# Interface edits in a minibinder against a Lachnospiraceae arginine repressor

The target is an arginine repressor from Lachnospiraceae, and the sequence used here may represent a single domain of the protein.

Target sequence: MSEEKITLRKNPSRKECEKVIKKILMTEVLERGTNEHFKSASDFMSYFQSLYPASDSLTKQVQRAVKSLGMPKDDRGYFIINKTEEQLGQDKEIAFLMTKSHCELVPFENYETLFLKADGKYKDYLFQLLSESDTFADKVITMINSSNGIILFTNNKHQLEILINSLINR

The site is mostly helical. One stretch of the target presents V20, K23, I24, M26, T27, E28, L30, E31 and R32, and another presents S46, Y47, Q49, S50 and L51. The N-terminal loop, from E3 to R9, adds further charged and nonpolar residues.

The binder is a 78-residue minibinder with three helices.

Starting design: SERERRVDAYARQYLGEQREEFHRLWQALRDAFAAVEANRGNGPLYEKELPELQRAAQRFFTFFDANQDRAEAAVDAE

Here is the predicted structure of the unmutated complex.
């Protein structure tokens, strides 16, 4: 029993190799968020050589499968499974603009909010005036122009309420 | 790592209760690969570890195939 050799399966077809390669890469993405291990056909060979008898035929089939999949590579040379070349080009442009804009991801859970209901006819111009206002500049962190009004984000809801009410009531 | 925790939470959203088994089977396969590589060129130990690798691979890919639609959705949403 413990010394019985498990019979390995016959060499897989090119399509079977493609499916196994995709499963390995999908799993790497599911576990680590990206592929950080697989850069060439040789990197898959330990998976195939452990499942199938080692042969030049197997090696060639895995190489053909990698070529047939036509997967793009990231800047470090790792295969990308979940994006096309076109998507990668779009992502590079977005990343460039994010860098030029000095983007920073900021959590919203620390902000208080007010909704300023406004008539759609003048709402866009009111939003512009609020965004340019010196009076509001240090009381509003950011704001969103919505279909029925303006959402205001603040560190001090009470102070902002007083300001807005003073303007509405003069 | 923080990325791995975020990815794990996201994978749980799509795979649900199967996420734990998916992770366990993948880790077992990776561990079996490491054992075989550690014994490459050592015939008796290599022959001992190879059946374990084949069994781990069969379990993992069988599980993957049973959950393929959810795994693909999780990867596509990444």
């Amino acid at each position: 029993m413990s010394e019985e050799k498990i019979t390995l399966r016959k060499n897989p077809s090119r399509k079977e190799c493609e499916k196994v390669i995709k499963k390995i890469l999908m799993t790497e993405v599911l576990e680590r968020g990206t592929n950080e291990h697989f850069k060439s056909a040789s990197d898959f060979m330990s998976y195939f050589q452990s499942l199938y008898p080692a042969s030049d035929s197997l090696t060639k089939q895995v190489q053909r499968a990698v070529k047939s999949l036509g997967m793009p590579k990231d800047d470090r040379g790792y295969f990308i499974i979940n994006k096309t070349e076109e998507q990668l080009g779009q992502d590079k442009e977005i990343a460039f603009l994010m860098t030029k804009s000095h983007c920073e991801l900021v959590p919203f859970e620390n902000y208080e909010t007010l909704f300023l209901k406004a008539d759609g006819k003048y709402k866009d111009y009111l939003f512009q005036l609020l965004s340019e206002s010196d009076t509001f500049a240090d009381k509003v962190i950011t704001m969103i122009n919505s279909s029925n009004g303006i959402i205001l984000f603040t560190n001090n809801k009470h102070q902002l309420e007083i300001l807005i009410n003073s303007l509405i009531n003069r | 790592s923080e990325r791995e925790r975020r990815v794990d939470a996201y994978a749980r959203q799509y795979l649900g209760e199967q996420r734990e088994e998916f992770h366990r089977l993948w880790q077992a396969l990776r561990d079996a690969f490491a054992a075989v590589e550690a014994n490459r060129g050592n015939g008796p130990l290599y022959e001992k570890e190879l059946p374990e690798l084949q069994r781990a691979a069969q379990r993992f890919f069988t599980f993957f195939d049973a959950n393929q639609d959810r795994a693909e959705a999780a990867v596509d949403a990444e």

All structures and binding outcomes described here come from computation, not from experimental measurement. Each mutant is made from the best design so far and compared with it, and edits always refer to binder positions.

## Mutant 1: A74->M

A74->M has essentially no predicted effect on binding to the target. In helix 3, A74 only grazes target L30, whereas the longer methionine rests against it. Elsewhere, binder R59 gains a salt bridge with target E4, and target S50 exchanges a contact with binder F33 for one with Q54. The added nonpolar contact brings no evident net benefit, and the edit is not kept.

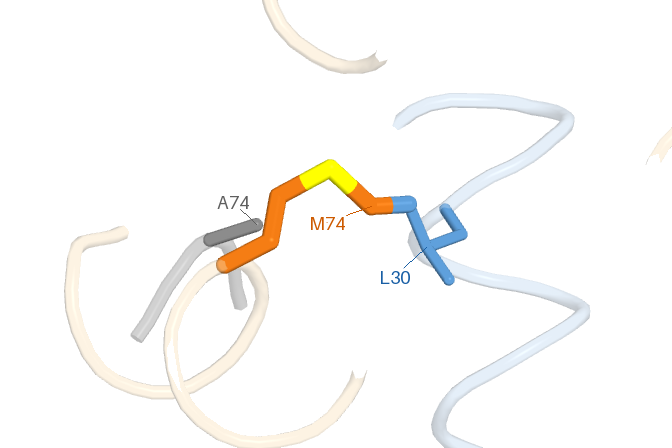
A74->M beside target L30, with the old side chain in gray, the new one in orange and the target residue in blue. Throughout, dashed lines are the polar contacts of just the one model drawn; only those that persist from model to model count as bonds in the text.

## Mutant 2: P51->A

With P51->A, predicted binding goes up sharply. This helix 3 position makes only marginal contact with target I6, as either proline or alanine. The gains lie elsewhere: binder R19 hydrogen-bonds to the backbone of target L30, A57 meets target S50, and R59 pairs with target E4.

Proline restricts the backbone and lacks an amide hydrogen, so replacing it may alter how helix 3 sits in this particular design. The mutant becomes the best design so far.

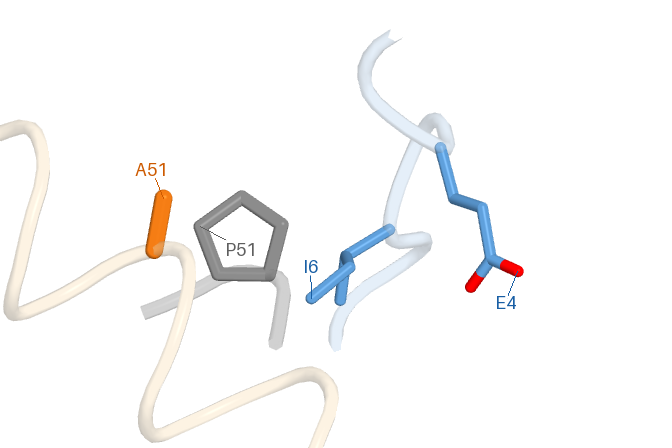
P51->A, shown with target E4 and I6.

## Mutant 3: G16->M

After G16->M, the binder is expected to show about the same affinity as the best design so far. G16, in helix 1, has no stable target partner, while methionine reaches target L30. Binder R12 also gains target M26, but V7 leaves target L30 and G33, and binder E4 loses its salt bridge to target R32. These gains and losses may cancel, and G16 is retained.

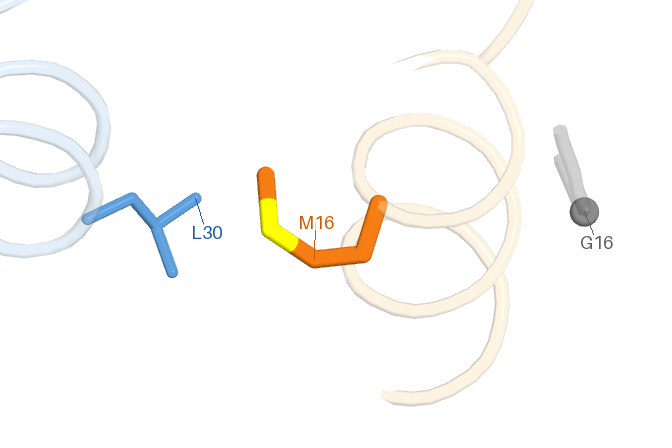
G16->M near target L30, with the old binder superimposed on the new pose.

## Mutant 4: V75->A

In the model, V75->A looks like a major downgrade. V75, near the end of helix 3, lies against target M26, V29 and L30, and alanine holds none of these contacts. Target L30 also loses its contact with binder V7 and its backbone hydrogen bond with R19, although it gains binder Y14. Alanine is probably too short to cover this nonpolar patch, and V75 stays.

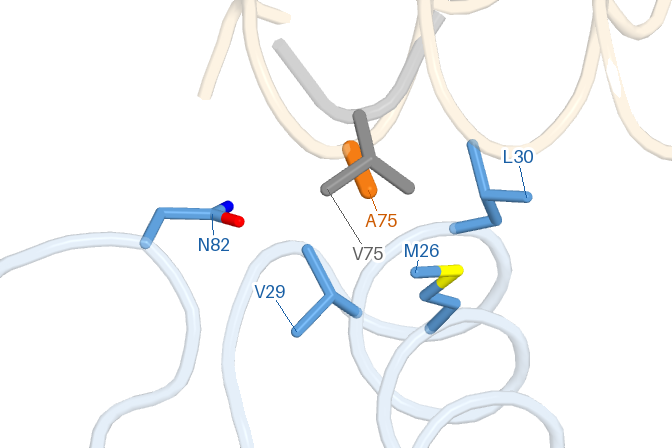
V75->A, shown with target M26, V29, L30 and N82.

## Mutant 5: F33->V

The F33->V mutant is predicted to bind more tightly than the best design so far. Both side chains sit against target S46 and Y47 from helix 2, but the binder shifts on the target. Binder E37 gains a hydrogen bond to target S46, while in helix 1, E4 loses its salt bridge to target R32 and V7 leaves target L30 and G33.

The smaller side chain may let helix 2 settle more favorably while preserving nonpolar contact. The edit is carried forward with A51.

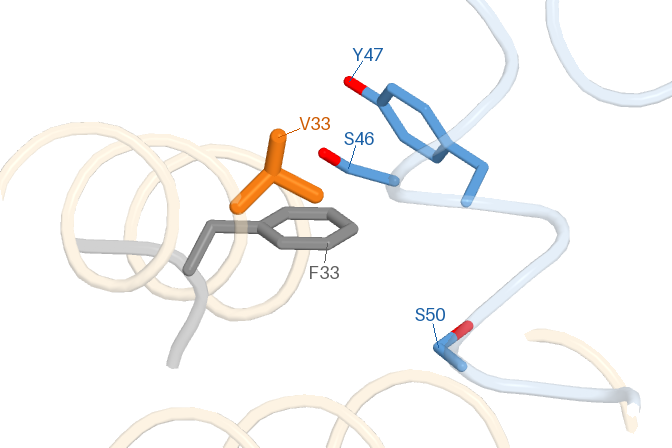
F33->V, shown with target S46, Y47 and S50.

## Mutant 6: A11->T

The A11->T edit seems to help predicted binding. A11, in helix 1, has no persistent target contact, and threonine only brushes target M26. Binder D8 now contacts M26 as well, while binder R30 lies against target Y47 and is no longer close to the like-charged target R32. A salt bridge between binder R55 and target E3 is lost.

Because threonine itself touches so little, the benefit is probably indirect. T11 joins V33 and A51 in the best design so far.

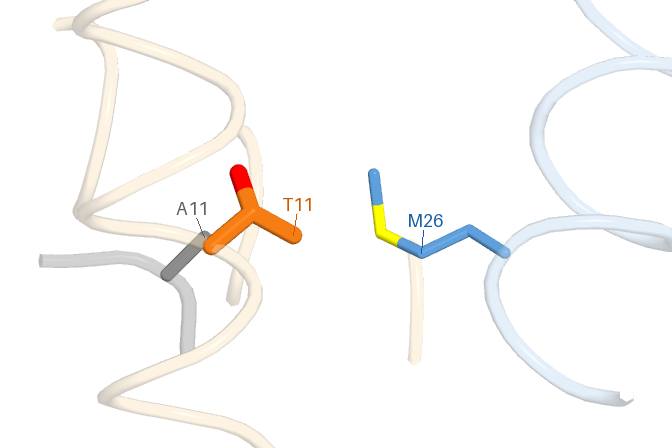
A11->T, shown with target M26.

## Mutant 7: F61->Q

F61->Q is computed to be strongly unfavorable for binding. From helix 3, the F61 ring contacts target V20, K23 and L51. Glutamine keeps L51 and hydrogen-bonds to K23, but loses V20, and binder R30 again approaches target R32. A polar amide is apparently a poor substitute for a ring on a surface formed by aliphatic residues and the hydrocarbon part of a lysine. F61 is retained.

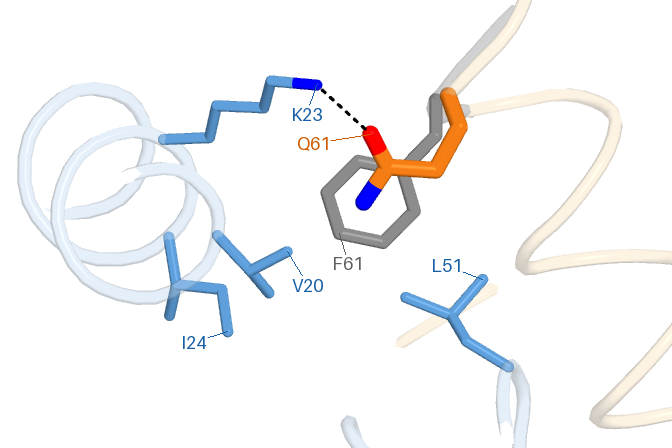
F61->Q, shown with target V20, K23, I24 and L51.

## Mutant 8: H23->R

With H23->R, predicted binding goes down steeply. H23, in helix 2, rests against target E31 and hydrogen-bonds to it. Arginine stays in contact and forms a salt bridge instead. Other contacts rearrange: binder R3 pairs with target E36, for example, while binder D8 and R12 lose target M26 and L30, respectively.

Complementary charge is therefore not enough here. The compact histidine may offer a hydrogen-bond geometry that the long arginine cannot match, and the edit is dropped.

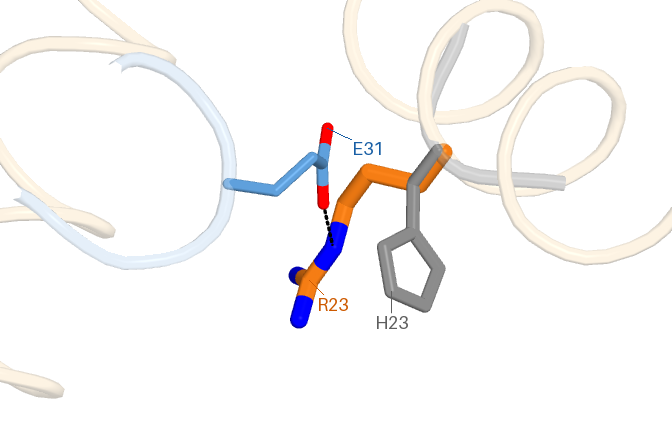
H23->R, shown with target E31.

## Mutant 9: H23->E

After H23->E, the binder is expected to lose affinity relative to the best design so far. Glutamate still touches target E31, but gives up the hydrogen bond and places two negative charges close together. Binder F61 gains target I24. Repulsion may contribute, yet arginine fares worse still, so both results point to the fit of histidine more than to charge. H23 stays.

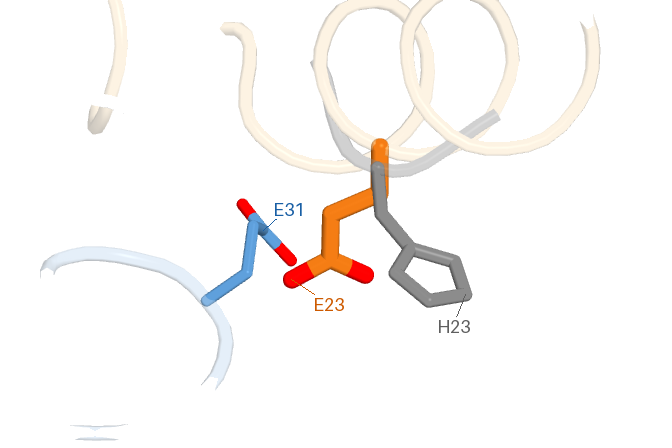
H23->E, shown with target E31.

## Mutant 10: F64->K

As modelled, F64->K looks like a substantial downgrade. F64, in helix 3, spans target K23 and M26, while lysine keeps only K23. Binder D8 also loses target M26, and binder R12 and F22 both lose target L30. New contacts from binder W26 to target I24 and E28 do not make up the difference. The ring likely gives M26 a nonpolar cover that a flexible, charged side chain cannot, and F64 is retained.

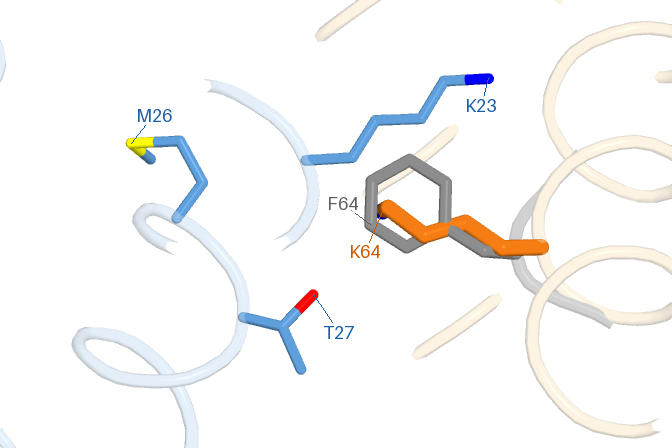
F64->K, shown with target K23, M26 and T27.

## Mutant 11: F61->M

The F61->M mutant is predicted to bind more weakly than the best design so far. Methionine preserves the helix 3 contacts with target V20 and L51 but loses K23, and binder R30 moves near target R32. The penalty is smaller than with glutamine. This order suggests that nonpolar character supplies part of what the position needs and the broad ring supplies the rest. F61 stays.

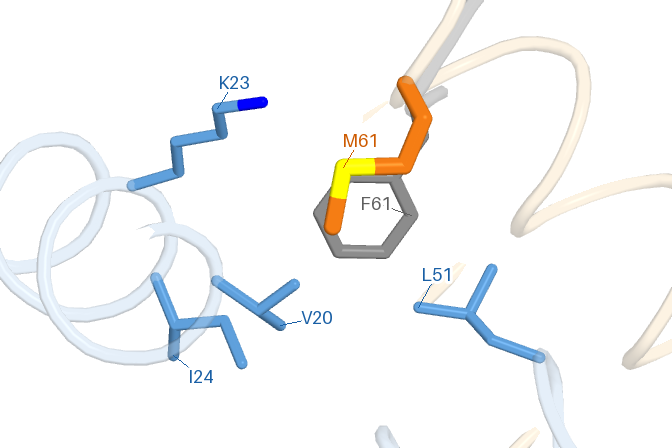
F61->M, shown with target V20, K23, I24 and L51.

## Mutant 12: E4->R

The E4->R edit seems to do little to predicted binding. Binder E4, in helix 1, now forms a salt bridge with target K22, and arginine turns this into a like-charge pair. Binder F61 gains target I24. The indifference to charge reversal suggests that this salt bridge contributes little, as is common for pairs exposed to water. The edit is not kept.

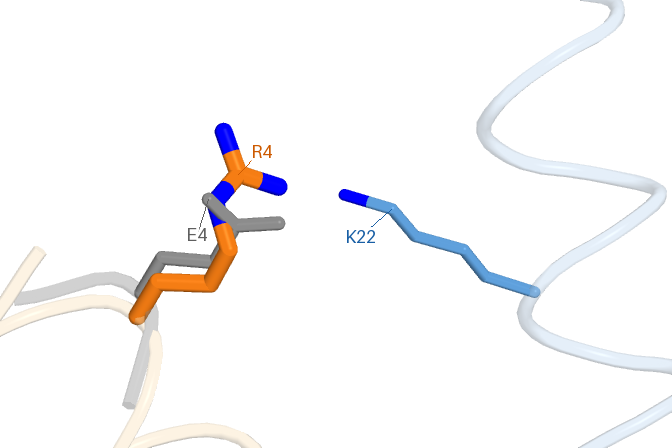
Binder E4->R, shown with target K22.

## Mutant 13: F22->L and Q58->E

Together, F22->L and Q58->E have no appreciable computed effect on binding. In helix 2, leucine contacts target T27 and L30 just as phenylalanine does. In helix 3, Q58 only skims target K5, and glutamate has no stable partner. Binder T11 and W26 gain contact with target M26 and I24, respectively.

Position 22 may need only a sizeable nonpolar side chain, although opposing effects of the two edits cannot be excluded. Neither is carried forward.

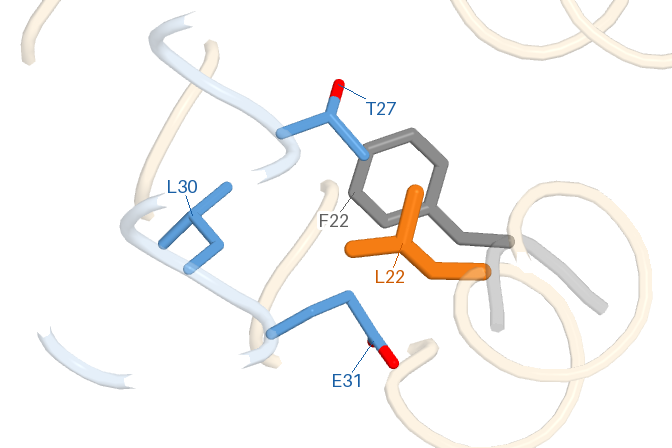
F22->L, shown with target T27, L30 and E31.

## Mutant 14: W26->T

With W26->T, predicted binding falls markedly. Binder W26 reaches from helix 2 across target T27, E31 and Y47, linking both helical parts of the site. Threonine keeps T27 and E31 but falls short of Y47. Binder R30 also loses its hydrogen bond and packing with Y47, and approaches target R32. The span of the indole ring probably matters here, and W26 is retained.

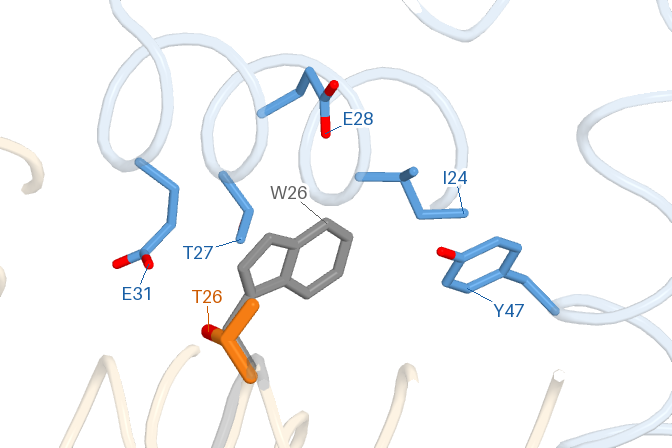
W26->T, shown with target I24, T27, E28, E31 and Y47.

## Mutant 15: R40->E and F60->L

After R40->E and F60->L, the binder is expected to show a large loss in affinity. Beforehand, the binder's loop residue R40 lightly touches target S46 and Q49, and F60 in helix 3 lies against target T27. The mutant cannot be placed reliably on the target, so no new contacts are available to explain the result. The charge reversal, the loss of the ring or both could be responsible, and neither edit is kept.

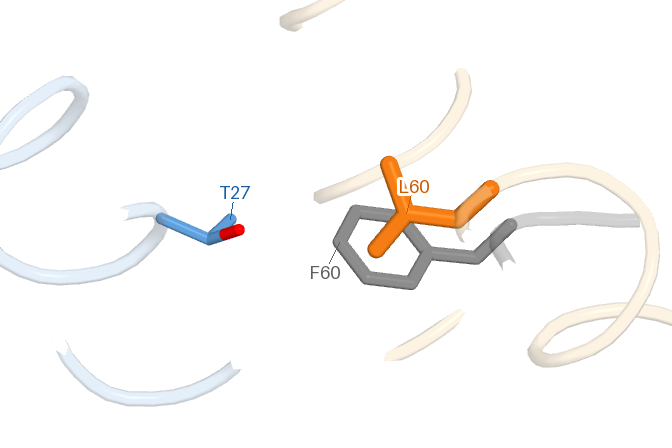
F60->L, shown with target T27.

## Mutant 16: A51->P and A57->G

In the model, the combination of A51->P and A57->G looks like an upgrade. Both positions are in helix 3. Proline grazes target I6 where alanine has no stable contact, and position 57 stays in marginal contact with target S50 and L51. Binder Q58 gains hydrogen bonds to the backbone of target K5 and T7, while binder R30 leaves target Y47 and nears target R32.

The pair may reposition helix 3 against the target's N-terminal loop, but neither edit can be credited alone. Since removing the same proline is strongly favored in mutant 2, its effect probably depends on the surrounding sequence and pose. Both edits are kept.

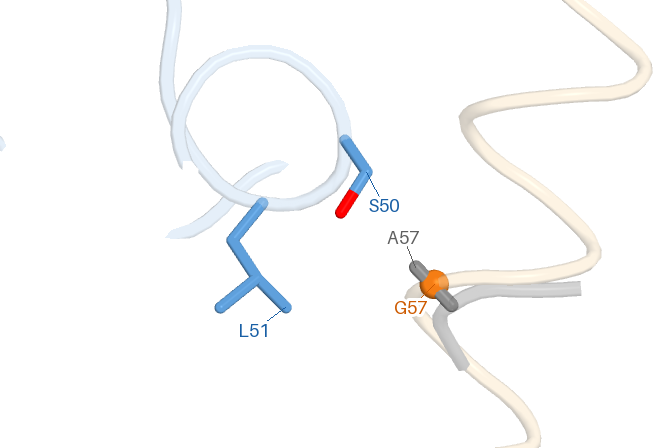
A57->G, shown with target S50 and L51.

## Final design: A11->T, F33->V and A57->G

Mutant 16 is the best design overall. It differs from the start by A11->T, F33->V and A57->G, with position 51 back to proline. Its predicted binding is far better than that of the starting design, and its interface is modelled with confidence.

Final sequence: SERERRVDAYTRQYLGEQREEFHRLWQALRDAVAAVEANRGNGPLYEKELPELQRAGQRFFTFFDANQDRAEAAVDAE

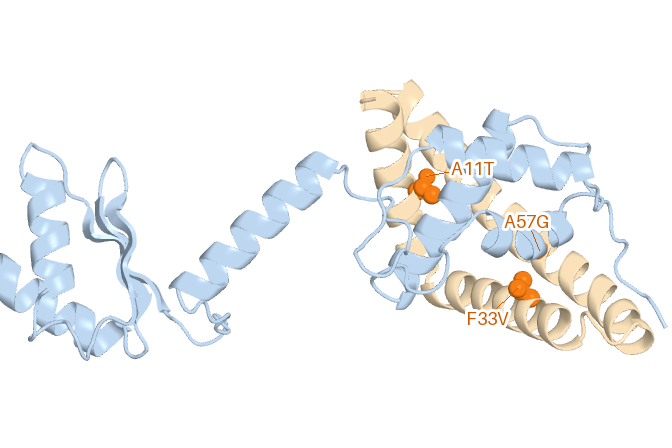
The whole final complex, with the target in pale blue, the binder in pale orange and the side chains that differ from the start as orange spheres.

## What the target wants from a binder

The predictions favor large nonpolar side chains over the target's helices. Binder W26 spans target T27, E28, E31 and Y47; F61 covers target V20, K23, I24 and L51; and F64 covers target K23 and M26. Binder F22 and F60 both meet target T27, but each is tested only in a paired edit, with leucine apparently tolerated at position 22. Valine is preferred to alanine at position 75 in the earlier pose, although it is not among the final contacts.

Around this core, the predictions favor histidine at binder position 23 against target E31, valine over phenylalanine at 33 beside target S46 and Y47, threonine at 11, and glycine at 57 together with proline at 51. Polar contacts complete the final interface: binder E37 and R40 reach target S46, Q58 reaches the backbone of target K5 and T7, and D65 pairs with target R9 and K23.

The predictions disfavor smaller or more polar replacements for binder W26, F61 and F64, and either arginine or glutamate in place of H23. Extra methionines against target L30 bring no predicted gain, and a salt bridge made or broken is by itself a poor guide to the outcome.